User: What chemical problem does this site on ribosome-binding factor A, from Fulvivirgaceae, pose for a nanobody?

Model: Its helices are rich in charged and polar side chains, while the neighboring strands and loops expose nonpolar ones. A binder has to cover greasy surface without burying charges unpartnered. The structures and binding effects that follow come from computation, not measurement.

User: The target sequence is: MNESKRQQKFSKLIQKDLSEIFHKDKHGIFGSALVTIAAVKMTPDLSVARVYLSMFLDDKEKMLDKITDHKSEIRRDLGNKIAKQVRIVPDLEFYIDEIEERAARIDKIISELNIPPAEEDED

The starting nanobody is: QVQLQESGGGLVQAGGSLRLSCAVSGITFSIAILYWYRQAPGKQRELVAIIYSFGKTAYADSAKGRFTISRDNTKNTVYLQMDNLKPEDTAVYYCNARELVDRYWGQGTQVTVSS

The predicted pose of the binder on its target:
């Protein structure tokens, strides 16, 4: 990922504060569903935060639509948390996090071919 | 430079307990999502437990009621307390951390449960 240091710092700030907002769920969006922020990726100009959501529930698309419908309220709560740290509160875009699914697909493909995988490159 | 180092594995009798630790450096631990995975010989790596940045947890069915994931943000360490161990829990256990879009893996620690 080619984020600048400034993008990375802002992404971490946004992820921390949005995670707290989602944890508190003061607007009752999630009910008993486990929805958490997996990652945040800022645009280079810091105007948009792309928020990737991890969900453990059957209809992720319906929950994504519900969260998106509450975008203005979520952004307002974020603004209240970060207003003294930034000049502009970013707009929010919500996505379902697909990284776990891609990893599982790769493992399945290797197993079906009956070829032992190389050891994973672990940092 | 990111490093994850697992410890606490070993040989234990069935019914016993072990506590795994994973010390993490080089990331912002407080926002990270922490995972324990395991891989038994000849099997696919499987998720065991997750702990999110605000302390919510999720467990695989095989771990519920016996394993507890926890984190200490002051020590940048995630733990897996494993109680009432069974021979089928024998595996290499891996720590995994996700910071933003990036994932980092530890080297693993062997857990062997004898009958």
């Amino acid at each position: 990922m080619n984020e600048s240091k400034r993008q990375q710092k802002f992404s971490k700030l946004i992820q921390k504060d949005l995670s707290e907002i989602f944890h508190k769920d003061k607007h009752g969006i999630f009910g008993s569903a486990l929805v958490t922020i997996a990652a945040v990726k800022m645009t280079p100009d810091l105007s948009v935060a792309r928020v990737y959501l991890s969900m453990f529930l059957d209809d992720k698309e319906k929950m994504l639509d519900k969260i998106t419908d509450h975008k203005s309220e979520i952004r307002r709560d974020l603004g209240n948390k970060i207003a003294k740290q930034v000049r502009i509160v970013p707009d929010l875009e919500f996505y379902i996090d697909e990284i776990e699914e891609r990893a599982a697909r790769i493992d399945k493909i290797i197993s079906e071919l009956n070829i032992p995988p190389a050891e994973e490159d672990e940092d | 430079q990111v490093q994850l180092q697992e410890s606490g594995g070993g040989l234990v009798q069935a019914g016993g307990s072990l506590r795994l630790s994973c010390a993490v450096s080089g990331i912002t631990f407080s926002i990270a999502i922490l995972y324990w995975y395991r891989q038994a010989p000849g099997k696919q790596r499987e998720l065991v437990a997750i702990i999110y940045s605000f302390g919510k947890t999720a467990y695989a069915d095989s771990a519920k009621g016996r394993f507890t994931i926890s984190r200490d943000n002051t020590k940048n360490t995630v733990y897996l307390q494993m109680d009432n161990l069974k021979p089928e829990d024998t595996a290499v256990y891996y720590c995994n951390a996700r910071e933003l879009v990036d994932r980092y893996w530890g080297q693993g620690t062997q857990v062997t449960v004898s009958s």

Numbering runs sequentially along each chain, with no antibody scheme. The first substitution is F to H at position 54, in CDR2, where the phenyl ring lies against the target's S19, E20 and H23. Is this design a stronger or weaker binder than the start?

Model: Much weaker, by prediction. No reliable binding arrangement emerges, so there are no new contacts to inspect. Histidine's smaller, more polar ring may cover this helix face poorly.

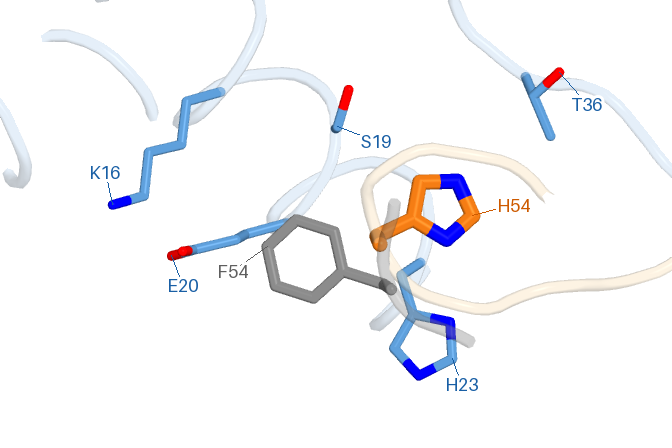
F to H at position 54 near target S19, E20 and H23, with the old side chain gray, the new one orange and target residues blue. Only one of the repeated predictions is pictured each time, with dashes for its possible hydrogen bonds; the text counts only contacts that most of the models share.

User: V to L at position 101, in CDR3, where valine only grazes the target's A39 and I99: keep or toss?

Model: Keep; predicted binding improves, making this the running best. The nanobody repositions, and leucine rests against target A39 and K41. Its extra length probably reaches strand surface that valine falls short of.

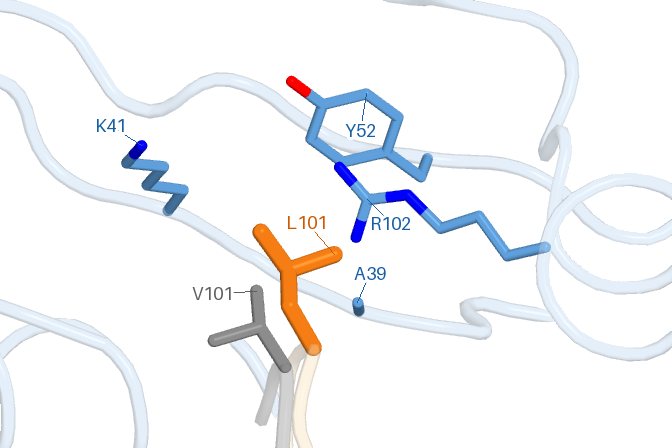
V to L at position 101, with target A39, K41 and Y52.

User: The CDR2 serine at 53 just brushes target S19. If I introduce S to L at position 53, does binding go down?

Model: No, it is predicted to go up, and this becomes the running best. Leucine meets target Q15 and S19 as the binder resettles, though binder E99 loses some contact with target K12. The gain plausibly comes from covering more of the helix.

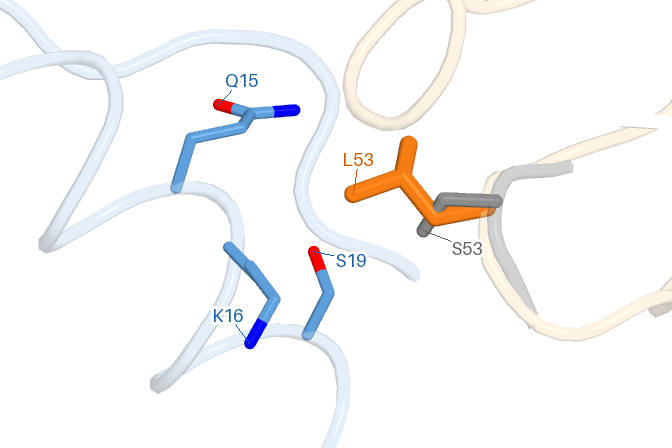
S to L at position 53, with target Q15, K16 and S19.

User: Next come G to D at position 55 and R to F at position 103. The CDR2 glycine has no lasting target contact, and the CDR3 arginine now only skims target I99 and E100. What happens to binding?

Model: It likely goes up, and both substitutions join the running best. D55 also stays clear of the target, while F103 lies against target I99 and R102. Binder K56 gains target H23 but loses a backbone hydrogen bond to V35; binder E99 regains its fit against K12, and L53 leaves Q15. A ring may suit that patch better than a charge, but neither substitution can be credited alone.

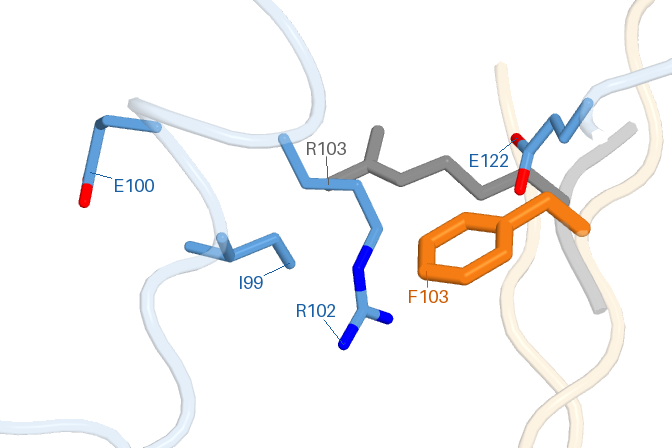
R to F at position 103, with target I99, E100 and R102.

User: Would L to Y at position 53, where leucine sits against target S19, make the binder better?

Model: Probably not; it looks worse. Tyrosine still meets S19, but the binder moves: its K56 leaves target H23, and its L100 trades Q15 for Q8. The ring may be too bulky here.

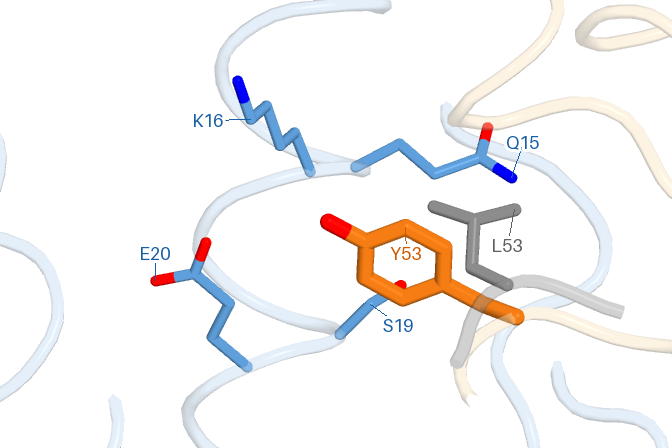
L to Y at position 53, with target Q15, K16, S19 and E20.

User: R98, in CDR3, touches target A38 and forms a salt bridge with D97, although the target's positive R102 is close. Tell me plainly whether R to I at position 98 helps or harms.

Model: It harms predicted binding severely, and no credible complex is found. Losing the salt bridge and arginine's reach probably outweighs any relief from repulsion.

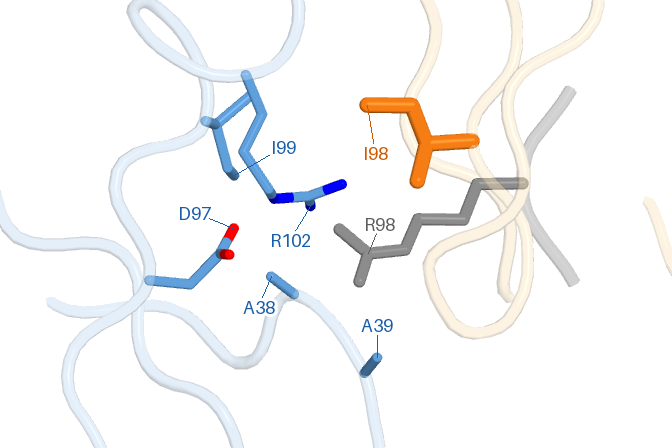
R to I at position 98, with target A38, D97 and R102.

User: Take F to N at position 54 together with F to Q at position 103. The first ring covers target S19, E20 and H23, the second I99 and R102. Stronger or weaker than the running best?

Model: Weaker, in the model. N54 hydrogen-bonds to the target's S19 backbone and touches H23, while Q103 hardly reaches I99. The binder shifts, bringing its K64 against target I110. Lost nonpolar surface is a plausible cause, though the blame cannot be divided.

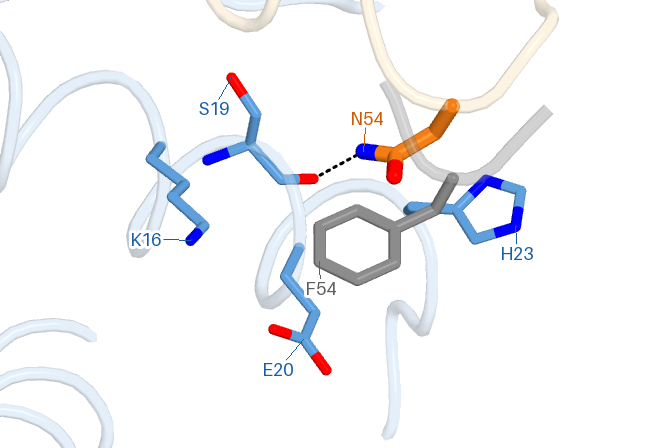
F to N at position 54, with target S19, E20 and H23.

User: T to D at position 28, in CDR1, where threonine rests on target K12 and hydrogen-bonds to it: keep or toss?

Model: Either. Predicted binding is about the same, so the running best retains threonine. Aspartate only grazes target K12 and K16; binder S30 gains a hydrogen bond to K16, and L100 loses Q15. Attraction to the lysines may roughly offset the lost contacts.

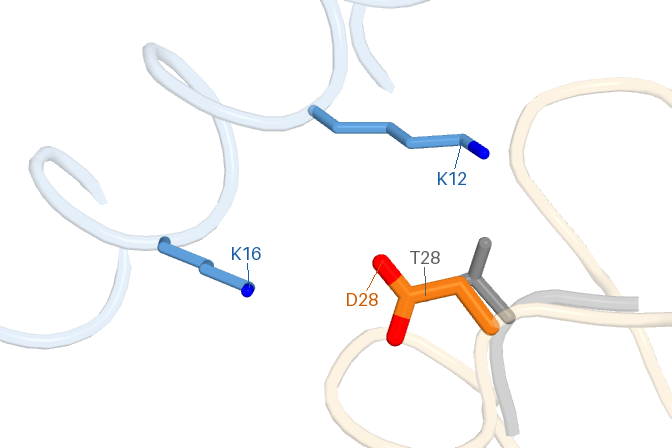
T to D at position 28, with target K12 and K16.

User: Y35, in CDR1, has no consistent target contact in the running best. If I introduce Y to N at position 35, does binding go down?

Model: Yes, it is expected to drop. Asparagine makes no lasting contact either, yet the binder reorients. The contacts don't explain this; tyrosine might support the nanobody's own loops.

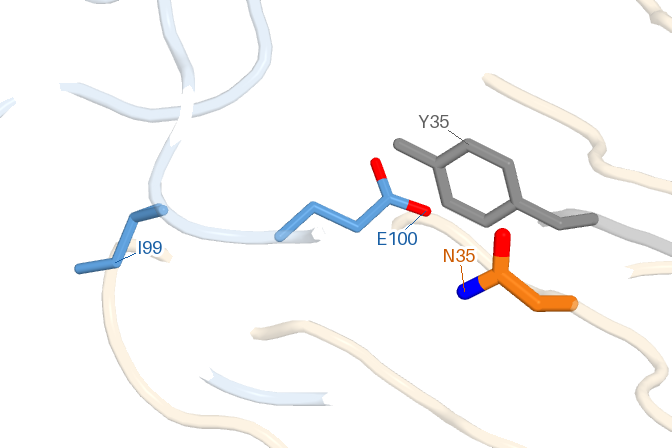
Y to N at position 35, with target I99 and E100.

User: The binder's Y52, in CDR2, lies across target T36, S54 and F56 and hydrogen-bonds to that serine. What happens with Y to D at position 52?

Model: Binding likely falls sharply. Aspartate keeps only T36. As the binder moves, its I50 meets target F56, but T28 loses its fit against K12 and L100 leaves Q15. A short side chain probably cannot span this patch.

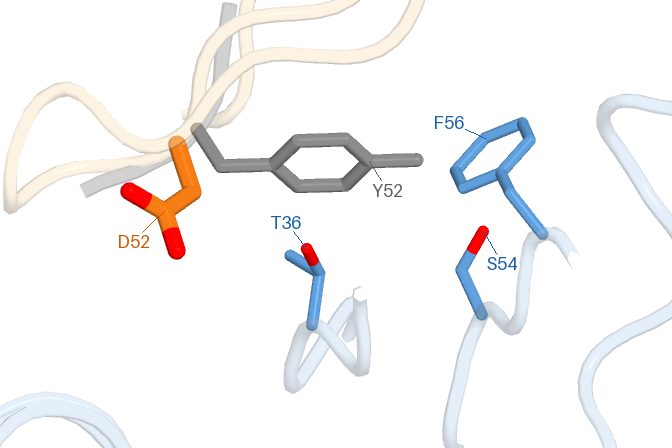
Y to D at position 52, with target T36, S54 and F56.

User: Would Y to N at position 52, replacing the same ring with an uncharged amide, make the binder better?

Model: Probably not; it looks far worse. Asparagine touches and hydrogen-bonds to target T36 but misses S54 and F56. The rearranged binder gains contacts through I33, L47 and F103, while T28 loosens from target K12. So charge alone seems not to explain aspartate's result.

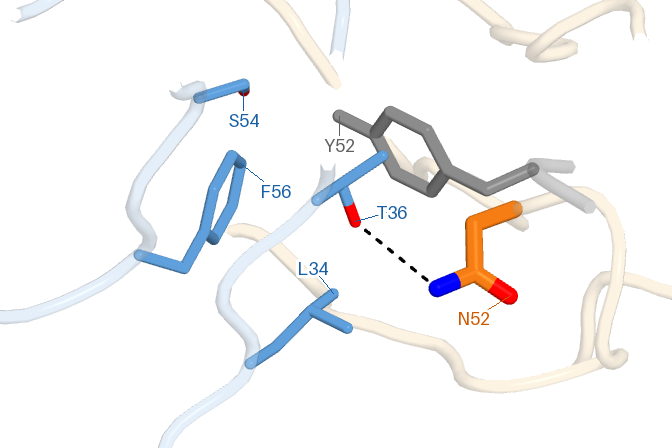
Y to N at position 52, with target L34, T36, S54 and F56.

User: Now K to R at position 56, plus E to A at position 99. The CDR2 lysine lies along target H23, L34 and T36; the CDR3 glutamate rests against K12 in a salt bridge. Plainly, does this help or harm?

Model: It harms predicted binding greatly. In a shifted complex, R56 keeps lysine's partners and adds a hydrogen bond to the target's V35 backbone, while A99 loses touch with the target. The missing salt bridge is the natural suspect, but no design separates these substitutions.

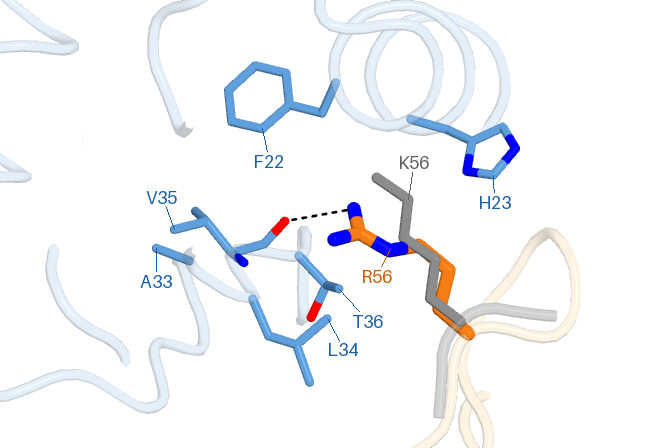
K to R at position 56, with target H23, L34, V35 and T36.

User: Is the design with F to S at position 54, removing the ring from target S19, E20 and H23, stronger or weaker than the running best?

Model: Far weaker, by prediction. Serine retains only H23, the binder slides, and its E99 fits less closely against target K12. Serine is presumably too small and polar to cover the helix.

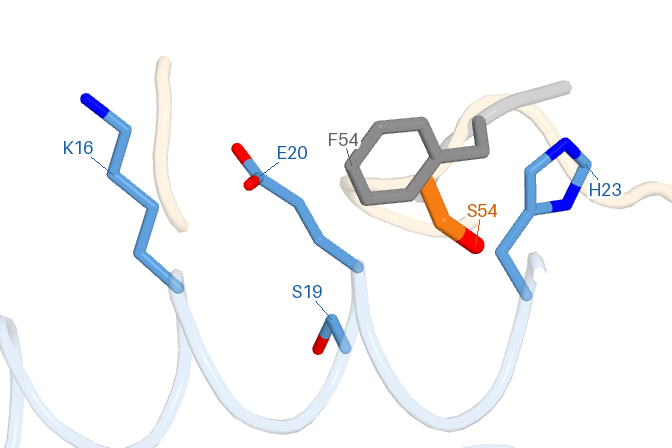
F to S at position 54, with target S19, E20 and H23.

User: Y to L at position 52 puts a nonpolar chain where the ring meets target T36, S54 and F56. Keep or toss?

Model: Toss; modelled binding worsens greatly. Leucine contacts target L34 and T36 but misses S54 and F56. The binder moves, its R98 gaining a salt bridge to target E100 and its L100 losing Q15. Greasiness alone apparently cannot replace tyrosine's flat ring and hydroxyl.

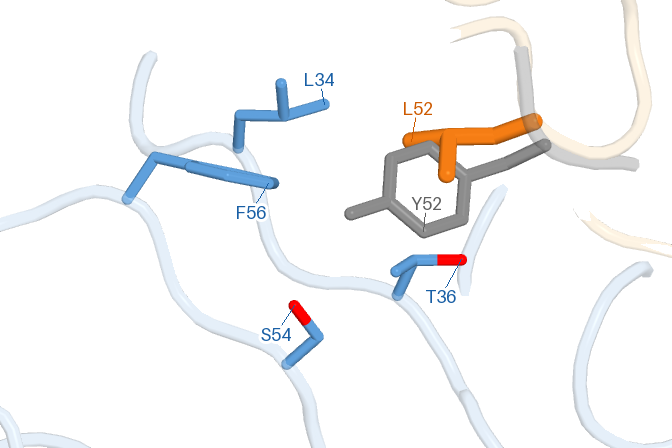
Y to L at position 52, with target L34, T36, S54 and F56.

User: If I introduce R to P at position 98, where arginine engages target A38 and D97, does binding go down?

Model: Yes, the prediction drops steeply, and the binder finds no convincing placement. Like isoleucine, proline cannot pair with D97, and it may also distort CDR3.

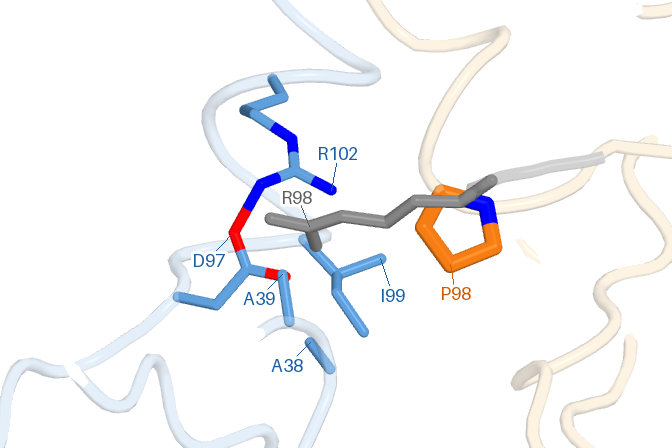
R to P at position 98, with target A38, D97 and R102.

User: The CDR3 leucine at 100 nestles against target S11, K12 and Q15. What happens with L to Y at position 100?

Model: Binding likely goes down a long way. Tyrosine instead contacts target E3 and K41, hydrogen-bonding to E3, and the displaced binder's T28 loosens from K12. The ring probably doesn't fit leucine's niche.

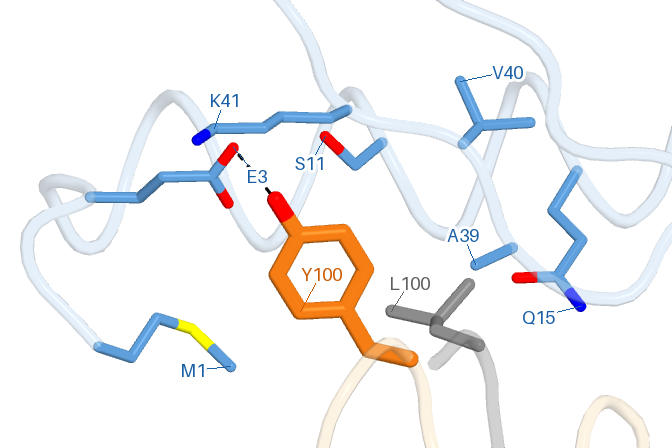
L to Y at position 100, with target E3, S11, Q15 and K41.

User: Would F to I at position 54, again at target S19, E20 and H23, make the binder better?

Model: Probably not; it looks worse, though less so than histidine or serine. Isoleucine keeps the same partners, but the binder shifts: its Y37 gains target A104, while K56 loses H23 and L100 loses Q15. Nonpolar bulk seems to do part of the job, and a broad phenyl ring more.

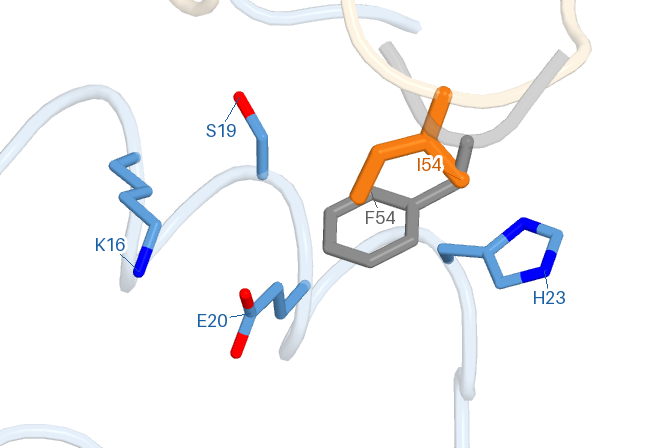
F to I at position 54, with target S19, E20 and H23.

User: Which design is best overall?

Model: The one carrying S to L at position 53, G to D at 55, V to L at 101 and R to F at 103. It is predicted to bind far better than the start, with a confidently modelled interface.

Its sequence is: QVQLQESGGGLVQAGGSLRLSCAVSGITFSIAILYWYRQAPGKQRELVAIIYLFDKTAYADSAKGRFTISRDNTKNTVYLQMDNLKPEDTAVYYCNARELLDFYWGQGTQVTVSS

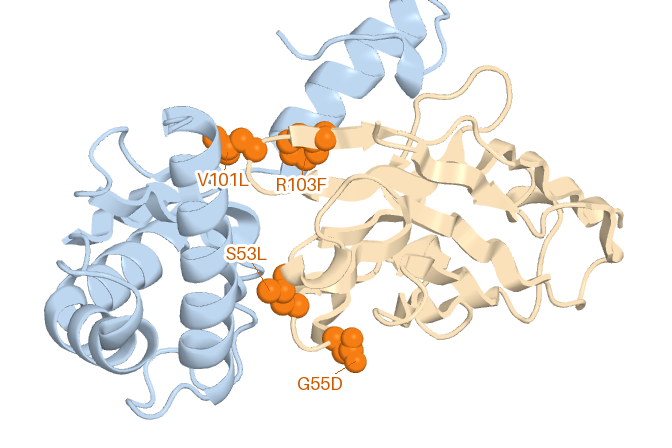
The whole final complex, with the target pale blue, the binder pale orange and side chains that differ from the start as orange spheres.

User: So what does this target want from a binder?

Model: The predictions favor tyrosine at binder position 52, spanning target T36, S54 and F56, and phenylalanine at 54, covering S19, E20 and H23. They favor leucine at 53 and 100 against that same helix, and at 101 against the strand bearing A39 and K41. Arginine at 98 is preferred opposite target D97.

Glutamate at binder position 99, paired with target K12, and phenylalanine at 103, over I99 and R102, also look useful, though neither is tested alone. Position 28 tolerates threonine or aspartate.

The predictions argue against smaller or more polar replacements for the rings at 52 and 54, tyrosine at 53 or 100, and removing R98. Even Y35, without a lasting target contact, looks worth keeping.